Biochemist: The target is cis-2,3-dihydrobiphenyl-2,3-diol dehydrogenase from Gammaproteobacteria.

Target sequence: MSALESKVAFVSGGADGIGLAVVERFIQEGARVAVLDINQEKLAALQVQHPERVCTVCGDVTSYEDNQKVVELAVQRFGRLDTFVGNAAIFDYFAPLSRIQSEQLASSFDRLFRVNVLGYMNGVKASLDALKASQGNIVLTVSNSGFYPGGGGILYVTSKHAVVGLIKQLAYELAPDIRVNGVSPGATDTEMKSVEGVSRKSQPLNHIDGFHEKAAQAVPLKRIAAPADHTSLYVLLASNEQSPMTTGCVIHSDGGWIAR

Starting nanobody, numbered sequentially like the target: QVQLVESGGGLVQAGGSLRLSCVVSGSDGVIIQSGWYRQAPGKQRELVAAILLFLPDEYVDSVKGRFTISKDNAKKTVYLQMNSLKPEDTADYFCNLKLWTPGGGNVWGQGTQVTVSS

Co-folded model of the target and the binder:
Amino acid sequence: MSALESKVAFVSGGADGIGLAVVERFIQEGARVAVLDINQEKLAALQVQHPERVCTVCGDVTSYEDNQKVVELAVQRFGRLDTFVGNAAIFDYFAPLSRIQSEQLASSFDRLFRVNVLGYMNGVKASLDALKASQGNIVLTVSNSGFYPGGGGILYVTSKHAVVGLIKQLAYELAPDIRVNGVSPGATDTEMKSVEGVSRKSQPLNHIDGFHEKAAQAVPLKRIAAPADHTSLYVLLASNEQSPMTTGCVIHSDGGWIAR
Amino acid sequence: QVQLVESGGGLVQAGGSLRLSCVVSGSDGVIIQSGWYRQAPGKQRELVAAILLFLPDEYVDSVKGRFTISKDNAKKTVYLQMNSLKPEDTADYFCNLKLWTPGGGNVWGQGTQVTVSS
């Protein structure tokens, strides 16, 4: 309950899903958190729930300026920045390459990669000076799709593989000042967002009959994760005291998905 | 183990109709695509029609307006209704499921022969 006492984190995509669970867990560990998310209503609810420990910016991770605003607010309100958590992502609903219309391929690629890859770069770049001043660290949400096919479509899978490359390169560049690691979740009980221009049926994934039971059977530990099931790994990686020799690493939290 | 058993193939005259059935047995997990493929002698296997979990149904251009893919979740069966059949539709027809599993699961049936005579 004190692994992050007096630490300050910036969490992108922190108003929902795994990001929200990370925000809540970091607060429980003694941190203060600045949150960037596109959903103004959920940010307002989060601010009311944590009036002294959270500050928020409604914005888009694809905007460098919005990332700058969050970092500036964190430093102005809380005096420092110790951790950047990149978490915002969108999903392509298993769209294979052959099903993406040729005239929409470039725009679908641009939208998804700007969120899933450029968004992380924006958050890191905006945070660099403050993180160096605090000898801080970076934790990026990956996915089992960053290592293997089958957890998404062509755009999602390739974007998550790119994030693995990003983690490795940033860890190399930012050593010894800043550690850079990732967490790779598997199937998690959250609502999914879509890529603009990818048409989908009206029913969300978690409303499909028997989805949770069927998804659990695909995972060796035989359960779908709740968002909170991943948060201890983010705490571990965000703590310089608990993970001082860990950089360039991705920890799998996928119930054994990739264990063959 | 997921197994697929196709039925409904046979000989039919041009302009006729057939309905192919694919019964899914075993633990299928989460199916992200259900499909029918076909392979004519000496040709590569090609997609005919697919039901995708989140995306609109797909059809190869040569069958649009003539073939309809559907499924019955209670019977765990995927159907291909083939109307206005042409000799060019002659092929082995295979049922396929793509599963949400590590490495991208693919399951195939053994096929059912469709012959369209002129």

Structural biologist: Every structure and binding outcome here is predicted rather than measured.

Biochemist: The first step changes glycine 29 to tyrosine in the nanobody's CDR1, where the glycine only grazes target Lys214. Should I prioritize it?

Structural biologist: Yes, predicted binding rises. Tyr29 rests against target Gln217 and Ala218, and the nanobody's Asp28 now meets target Lys214. A side chain probably covers helix surface that glycine leaves bare. This becomes the baseline.

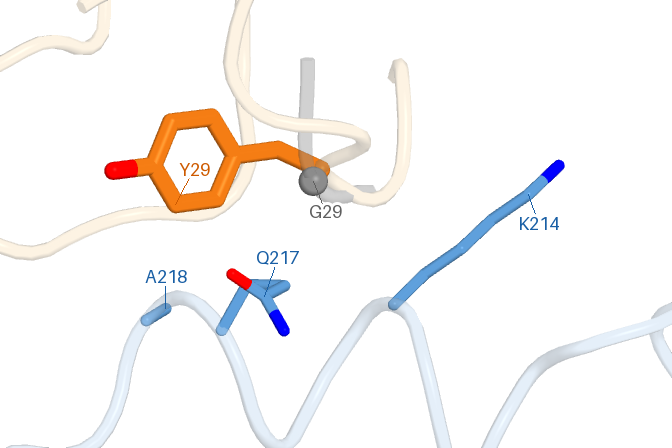
Glycine 29 to tyrosine near target Lys214, Gln217 and Ala218, with the old residue gray, the new one orange and target residues blue. Only one of the repeated predictions is pictured each time, with dashes for its possible hydrogen bonds; the text counts only contacts that most of the models share.

Biochemist: Next come alanine 50 to isoleucine in CDR2, with tryptophan 100 to tyrosine and threonine 101 to arginine in CDR3. Ala50 has no consistent contact, Trp100 lies against target Phe94, Ala187, Phe211 and Trp257, and Thr101 brushes target Ala218 and Trp257. How would you classify the effect?

Structural biologist: Predicted binding is greatly decreased, and no reliable complex emerges. The contacts don't explain why, and no single substitution can be blamed.

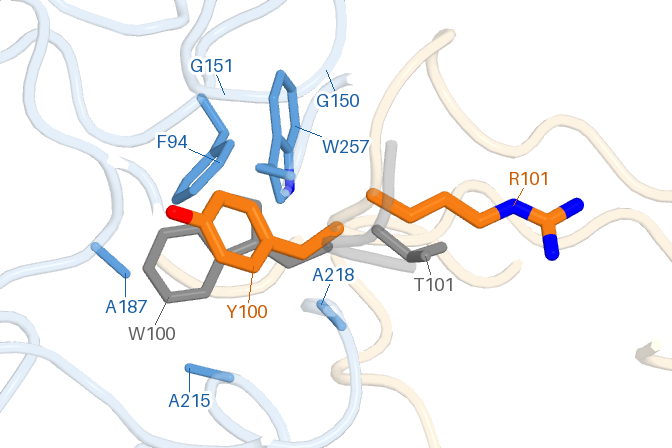
Tryptophan 100 to tyrosine and threonine 101 to arginine near target Phe94, Ala187 and Trp257.

Biochemist: CDR1's Ile32 sits against target Phe94. Is binding better after changing isoleucine 32 to valine?

Structural biologist: No, it's predicted to be worse. Valine still reaches that ring, but the nanobody's Leu55 loses contact with target Arg99. Removing one carbon may subtly change how the nanobody sits.

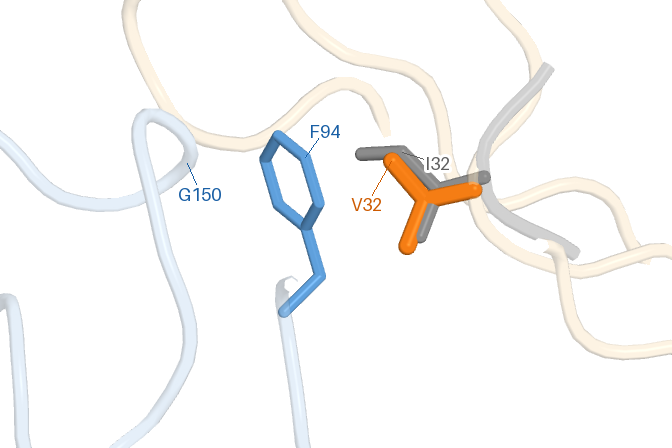
Isoleucine 32 to valine beside target Phe94 and Gly150.

Biochemist: In CDR2, Leu53 touches target Ile208, and Leu55 touches target Ala95 and Arg99. Suppose I claim that leucine 53 to isoleucine with leucine 55 to methionine beats the baseline. Do you agree?

Structural biologist: I disagree; modelled binding is far worse, with no dependable placement. Both replacements remain hydrophobic, so shape may matter at one or both sites.

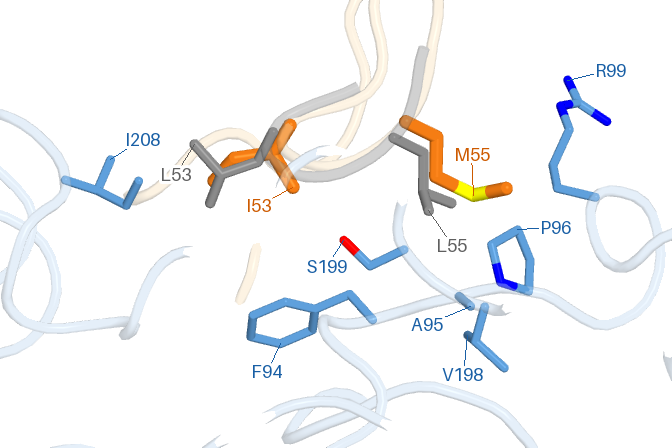
Leucine 53 to isoleucine and leucine 55 to methionine near target Ala95, Arg99 and Ile208.

Biochemist: What's the likely effect of aspartate 57 to tyrosine in CDR2 with glycine 103 to tyrosine in CDR3? The originals lightly touch target Lys201 and Arg260, respectively.

Structural biologist: A predicted loss in binding. Tyr103 meets target Ile258 and Arg260, but Tyr57 finds no stable partner. The backbones of the nanobody's Leu52 and Phe54 lose their hydrogen bonds to target Lys201, and its Leu53 leaves target Ile208. The new packing apparently cannot repay a loosened CDR2.

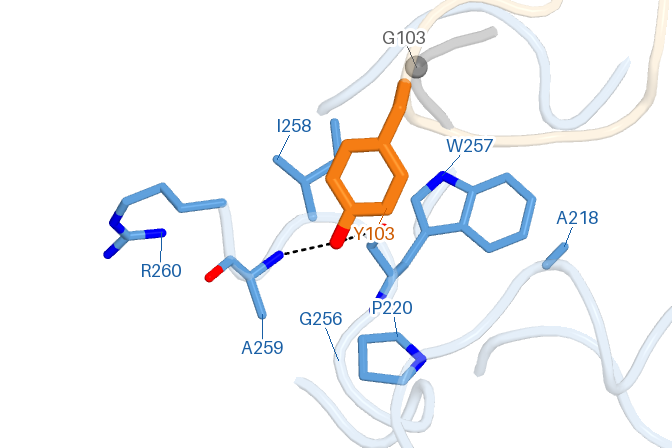
Glycine 103 to tyrosine near target Trp257, Ile258 and Arg260.

Biochemist: CDR1's Val30 rests on target Lys214 and Ala215, while Thr101 skims target Ala218 and Trp257. Should I prioritize valine 30 to glutamate with threonine 101 to tyrosine?

Structural biologist: No, predicted binding falls sharply, and the placement becomes uncertain. Charge on a packing surface or a bulky ring in CDR3 could each be responsible.

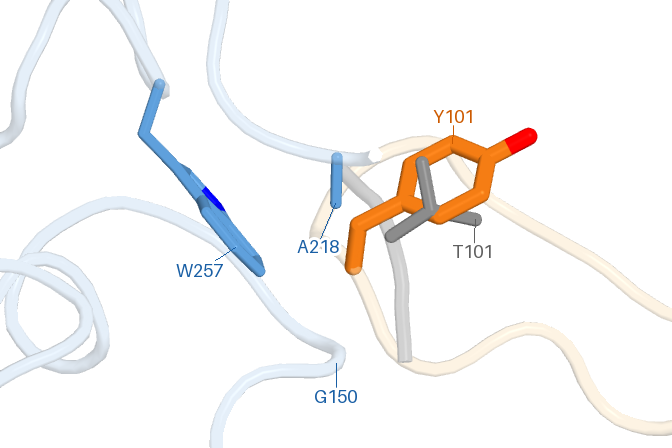
Threonine 101 to tyrosine, overlaid on the earlier design's pose, near target Ala218 and Trp257.

Biochemist: Classify aspartate 28 to tryptophan, isoleucine 32 to aspartate and phenylalanine 54 to valine together. Asp28 touches target Lys214, and Ile32 target Phe94. CDR2's Phe54 nestles among target Tyr93, Phe94, Leu205 and Ile208, its backbone hydrogen-bonding to target Ser199 and Lys201.

Structural biologist: Greatly decreased in the prediction, without a credible complex. Adding charge beside an aromatic ring and shrinking a well-packed side chain are both plausible costs, though neither is isolated.

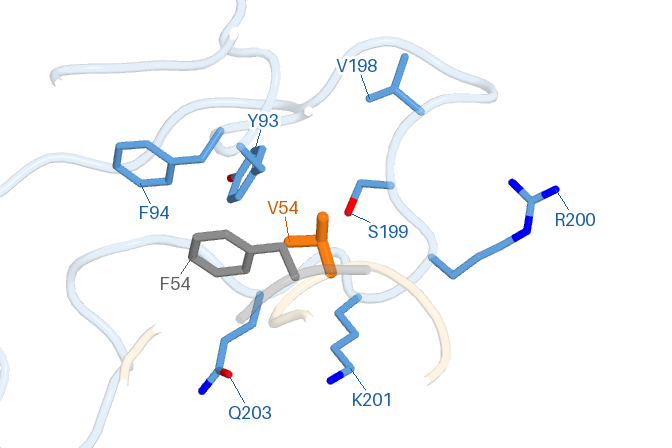
Phenylalanine 54 to valine, overlaid on the earlier design's pose, near target Tyr93, Phe94 and Lys201.

Biochemist: Now take leucine 52 to aspartate with threonine 101 to arginine. CDR2's Leu52 leans on target Arg99, with a backbone hydrogen bond to target Lys201, and Thr101 grazes target Ala218 and Trp257. Is binding better?

Structural biologist: Better, yes, as modelled. Asp52 keeps the backbone bond and forms a salt bridge with target Arg99, while Arg101 makes the same faint contacts as threonine. Charge pairing is a plausible explanation, but the substitutions arrive together. Both enter the baseline.

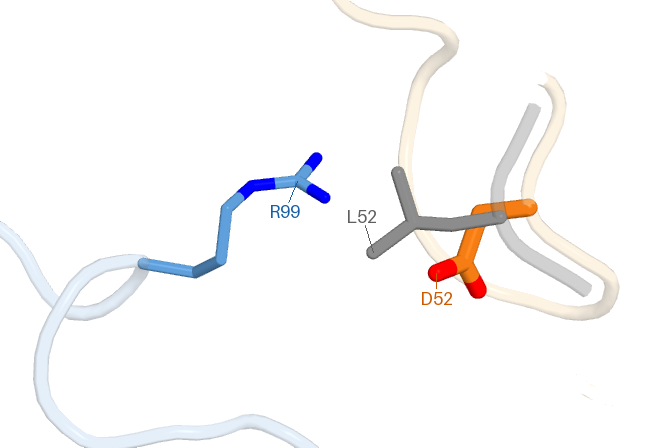
Leucine 52 to aspartate beside target Arg99.

Biochemist: Leu53 touches target Ile208, Leu55 touches target Ala95 and Arg99, and CDR2's Glu58 forms a salt bridge with that arginine. My claim is that leucine 53 to isoleucine, leucine 55 to threonine and glutamate 58 to tyrosine improve binding. Agree?

Structural biologist: Disagree; predicted binding is much worse, and no pose is trustworthy. Altering hydrophobic packing while removing a charge partner may be too much for this loop.

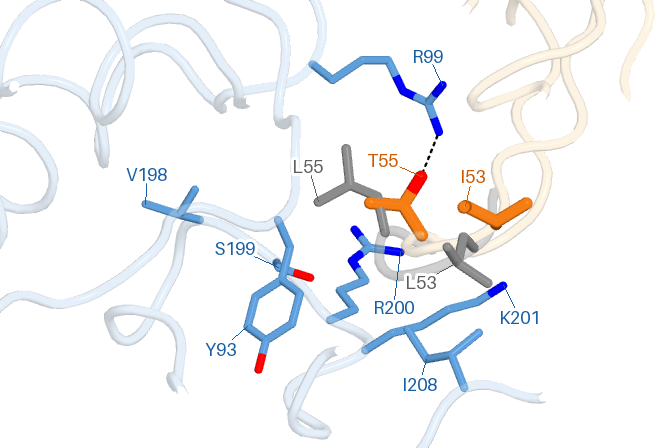
Leucine 53 to isoleucine and leucine 55 to threonine near target Arg99 and Ile208.

Biochemist: What should I expect from valine 30 to alanine with leucine 55 to arginine? Val30 contacts target Lys214 and Ala215, and Leu55 contacts target Ala95 and Arg99.

Structural biologist: A large predicted loss, with no settled binding position. Alanine offers less packing surface, and the new arginine could repel target Arg99. Either might contribute.

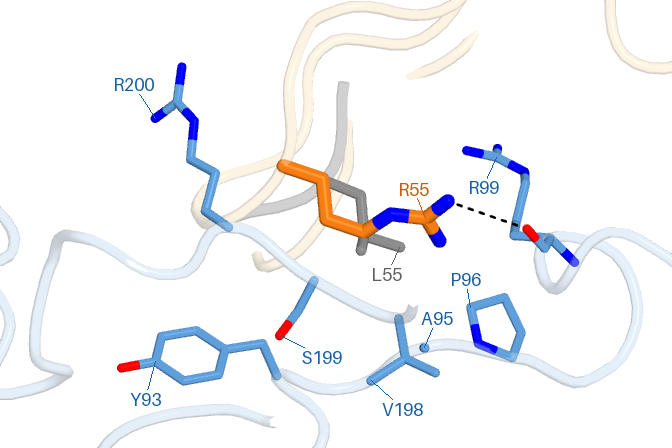
Leucine 55 to arginine near target Ala95, Pro96 and Arg99.

Biochemist: Should I prioritize tyrosine 29 to histidine, isoleucine 32 to valine and proline 102 to phenylalanine? Tyr29 covers target Gln217 and Ala218, Ile32 meets target Phe94, and CDR3's Pro102 lies against target Ala218 and Trp257.

Structural biologist: No, computed binding drops steeply and the pose is unreliable. The valine was already unfavorable alone, and replacing proline might also reshape CDR3.

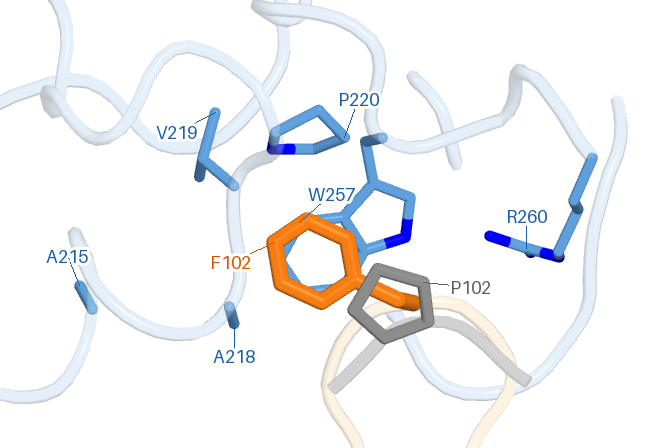
Proline 102 to phenylalanine, overlaid on the earlier design's pose, near target Ala218 and Trp257.

Biochemist: Phe54 now contacts target Tyr93, Phe94, Gln203, Leu205 and Ile208, with a backbone bond to target Lys201. Glu58 pairs with target Arg99. How do you classify phenylalanine 54 to isoleucine with glutamate 58 to aspartate?

Structural biologist: Predicted binding is strongly decreased, with no convincing complex. Isoleucine may fill the aromatic site poorly, and aspartate keeps the charge but has less reach.

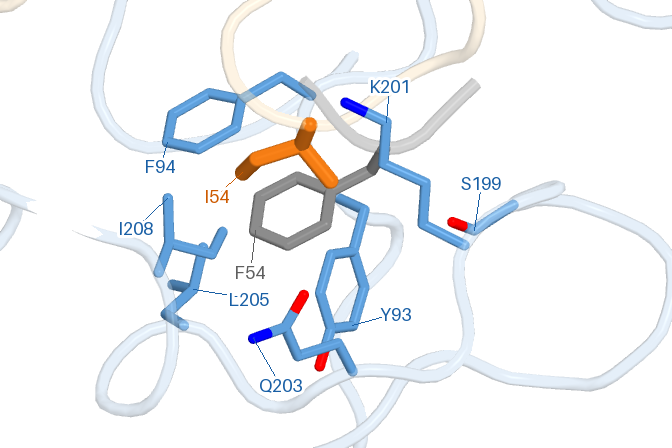
Phenylalanine 54 to isoleucine near target Tyr93, Phe94, Leu205 and Ile208.

Biochemist: Is binding better after tyrosine 29 to methionine, phenylalanine 54 to leucine and glycine 103 to serine? Tyr29 rests on target Gln217 and Ala218, Phe54 occupies that same site, and Gly103 brushes target Arg260.

Structural biologist: No, it's modelled as far worse, again without a reliable placement. Valine, isoleucine and leucine at position 54 all accompany large losses, which suggests the ring matters, although other substitutions are always present.

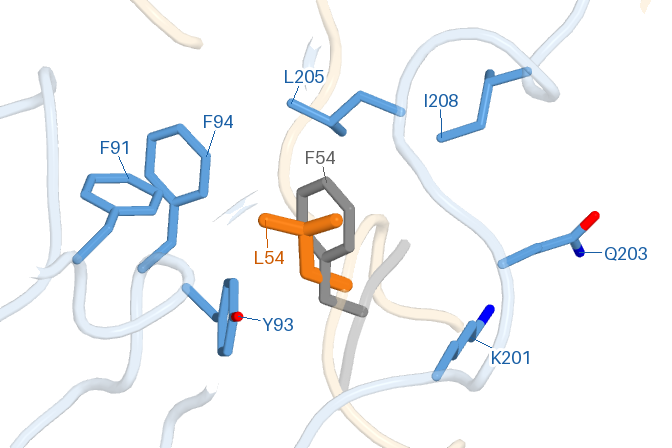
Phenylalanine 54 to leucine near target Tyr93, Phe94, Leu205 and Ile208.

Biochemist: Consider tyrosine 29 to leucine alone, at the contact with target Gln217 and Ala218. Would you agree that it beats the baseline?

Structural biologist: I disagree; predicted binding is about equal. Leucine covers the same residues, although the nanobody's Asp52 loses its salt bridge to target Arg99. Position 29 seems to need packing surface more than aromaticity. The baseline keeps tyrosine.

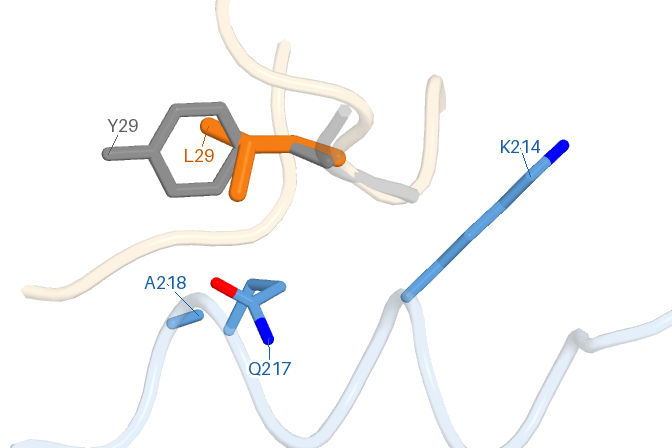
Tyrosine 29 to leucine near target Lys214, Gln217 and Ala218.

Biochemist: What's the likely effect of leucine 55 to glycine, where the leucine meets target Ala95 and Arg99?

Structural biologist: A large loss in predicted binding, leaving no dependable pose. Here a single substitution is responsible. Glycine removes the packing and may make CDR2 too flexible. Variants carrying methionine, threonine or arginine here also fare badly, consistent with a need for leucine's shape.

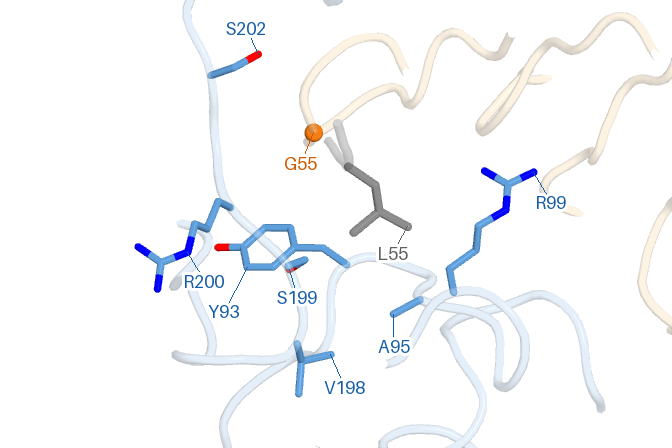
Leucine 55 to glycine near target Tyr93, Ala95 and Arg99.

Biochemist: In CDR2, Pro56's backbone hydrogen-bonds to target Arg99, while Asp57 and Glu58 form salt bridges with target Lys201 and Arg99, respectively. Should I prioritize proline 56 to arginine, aspartate 57 to arginine and glutamate 58 to tyrosine?

Structural biologist: No, expected binding falls heavily, and the nanobody has no clear placement. Turning an acidic stretch basic probably sets it against the target's positive charges, and losing proline may compound that.

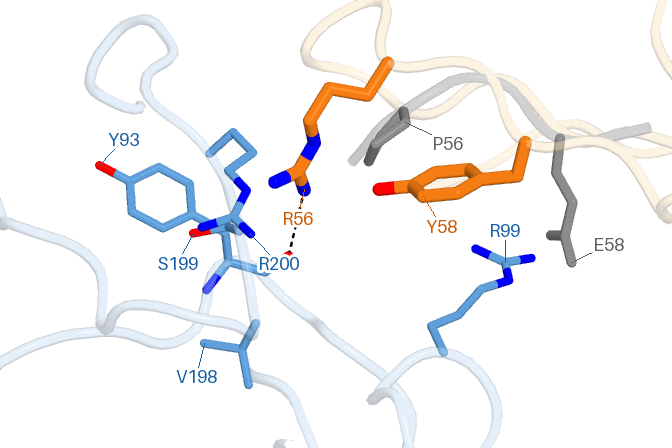
Proline 56 to arginine and glutamate 58 to tyrosine near target Arg99 and Arg200.

Biochemist: Classify alanine 50 to isoleucine, lysine 98 to arginine and tryptophan 100 to tyrosine. Ala50 and CDR3's Lys98 have no lasting contacts. Trp100 touches target Phe94, Ala187, Leu205, Phe211, Ala215 and Trp257.

Structural biologist: Predicted binding is increased, and all three join the baseline. Ile50 reaches target Arg99. Arg98 hydrogen-bonds to the backbone of target Phe94 and lies against target Pro96, while Tyr100 contacts target Phe94, Ala215, Ala218 and Trp257. The nanobody's Pro102 also gains target Tyr148, and its Gly103 forms a backbone hydrogen bond with target Pro149, so CDR3 may be seating better.

Ile50, Tyr100 and Arg101 are the same trio that fared so badly in the second step. The nanobody now also has Asp52 and Arg98, so the trio's effect appears to depend on one or both.

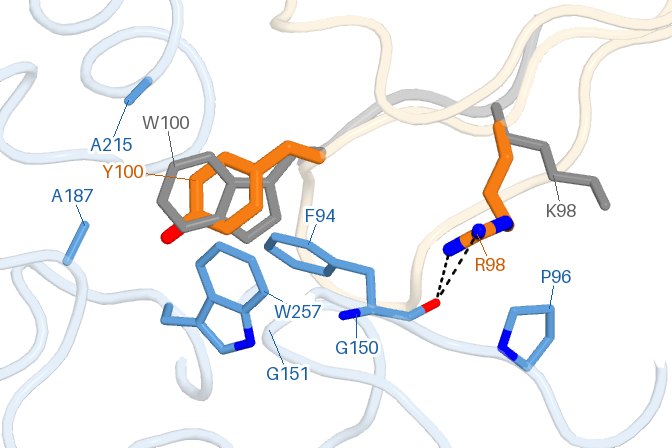
Tryptophan 100 to tyrosine and lysine 98 to arginine near target Phe94, Pro96 and Trp257.

Biochemist: Which design is best overall?

Structural biologist: This latest one, carrying Tyr29, Ile50, Asp52, Arg98, Tyr100 and Arg101. It is predicted to bind far better than the start, though confidence in its interface is only moderate.

Final sequence: QVQLVESGGGLVQAGGSLRLSCVVSGSDYVIIQSGWYRQAPGKQRELVAIIDLFLPDEYVDSVKGRFTISKDNAKKTVYLQMNSLKPEDTADYFCNLRLYRPGGGNVWGQGTQVTVSS

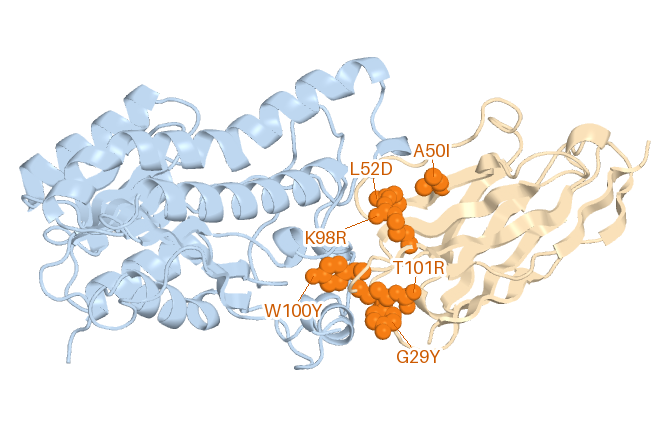
The whole final complex, with the target pale blue, the nanobody pale orange and side chains that differ from the start as orange spheres.

Biochemist: What does this target want from a binder?

Structural biologist: The predictions favor a hydrophobic center with acidic neighbors. On the nanobody, that means Ile32 against target Phe94, Leu53 against target Ile208, an aromatic Phe54 among target Tyr93, Phe94 and Leu205, and Leu55 against target Ala95 and Arg99. Acids at nanobody positions 52, 57 and 58 complement target Arg99 and Lys201, alongside CDR2's backbone hydrogen bonds.

Along the target helix bearing Lys214 and Ala218, they favor the nanobody's Asp28, Val30 and a sizeable side chain at 29, either tyrosine or leucine. In CDR3, they favor Arg98 reaching the backbone of target Phe94, with an aromatic at 100 and proline at 102 against target Trp257.

They disfavor trimming Ile32 or Leu55, the clearest warnings because each comes from a single substitution. More tentatively, they argue against removing Phe54's ring, placing positive charge in CDR2, or gaining peripheral contacts at the cost of that loop's backbone bonds.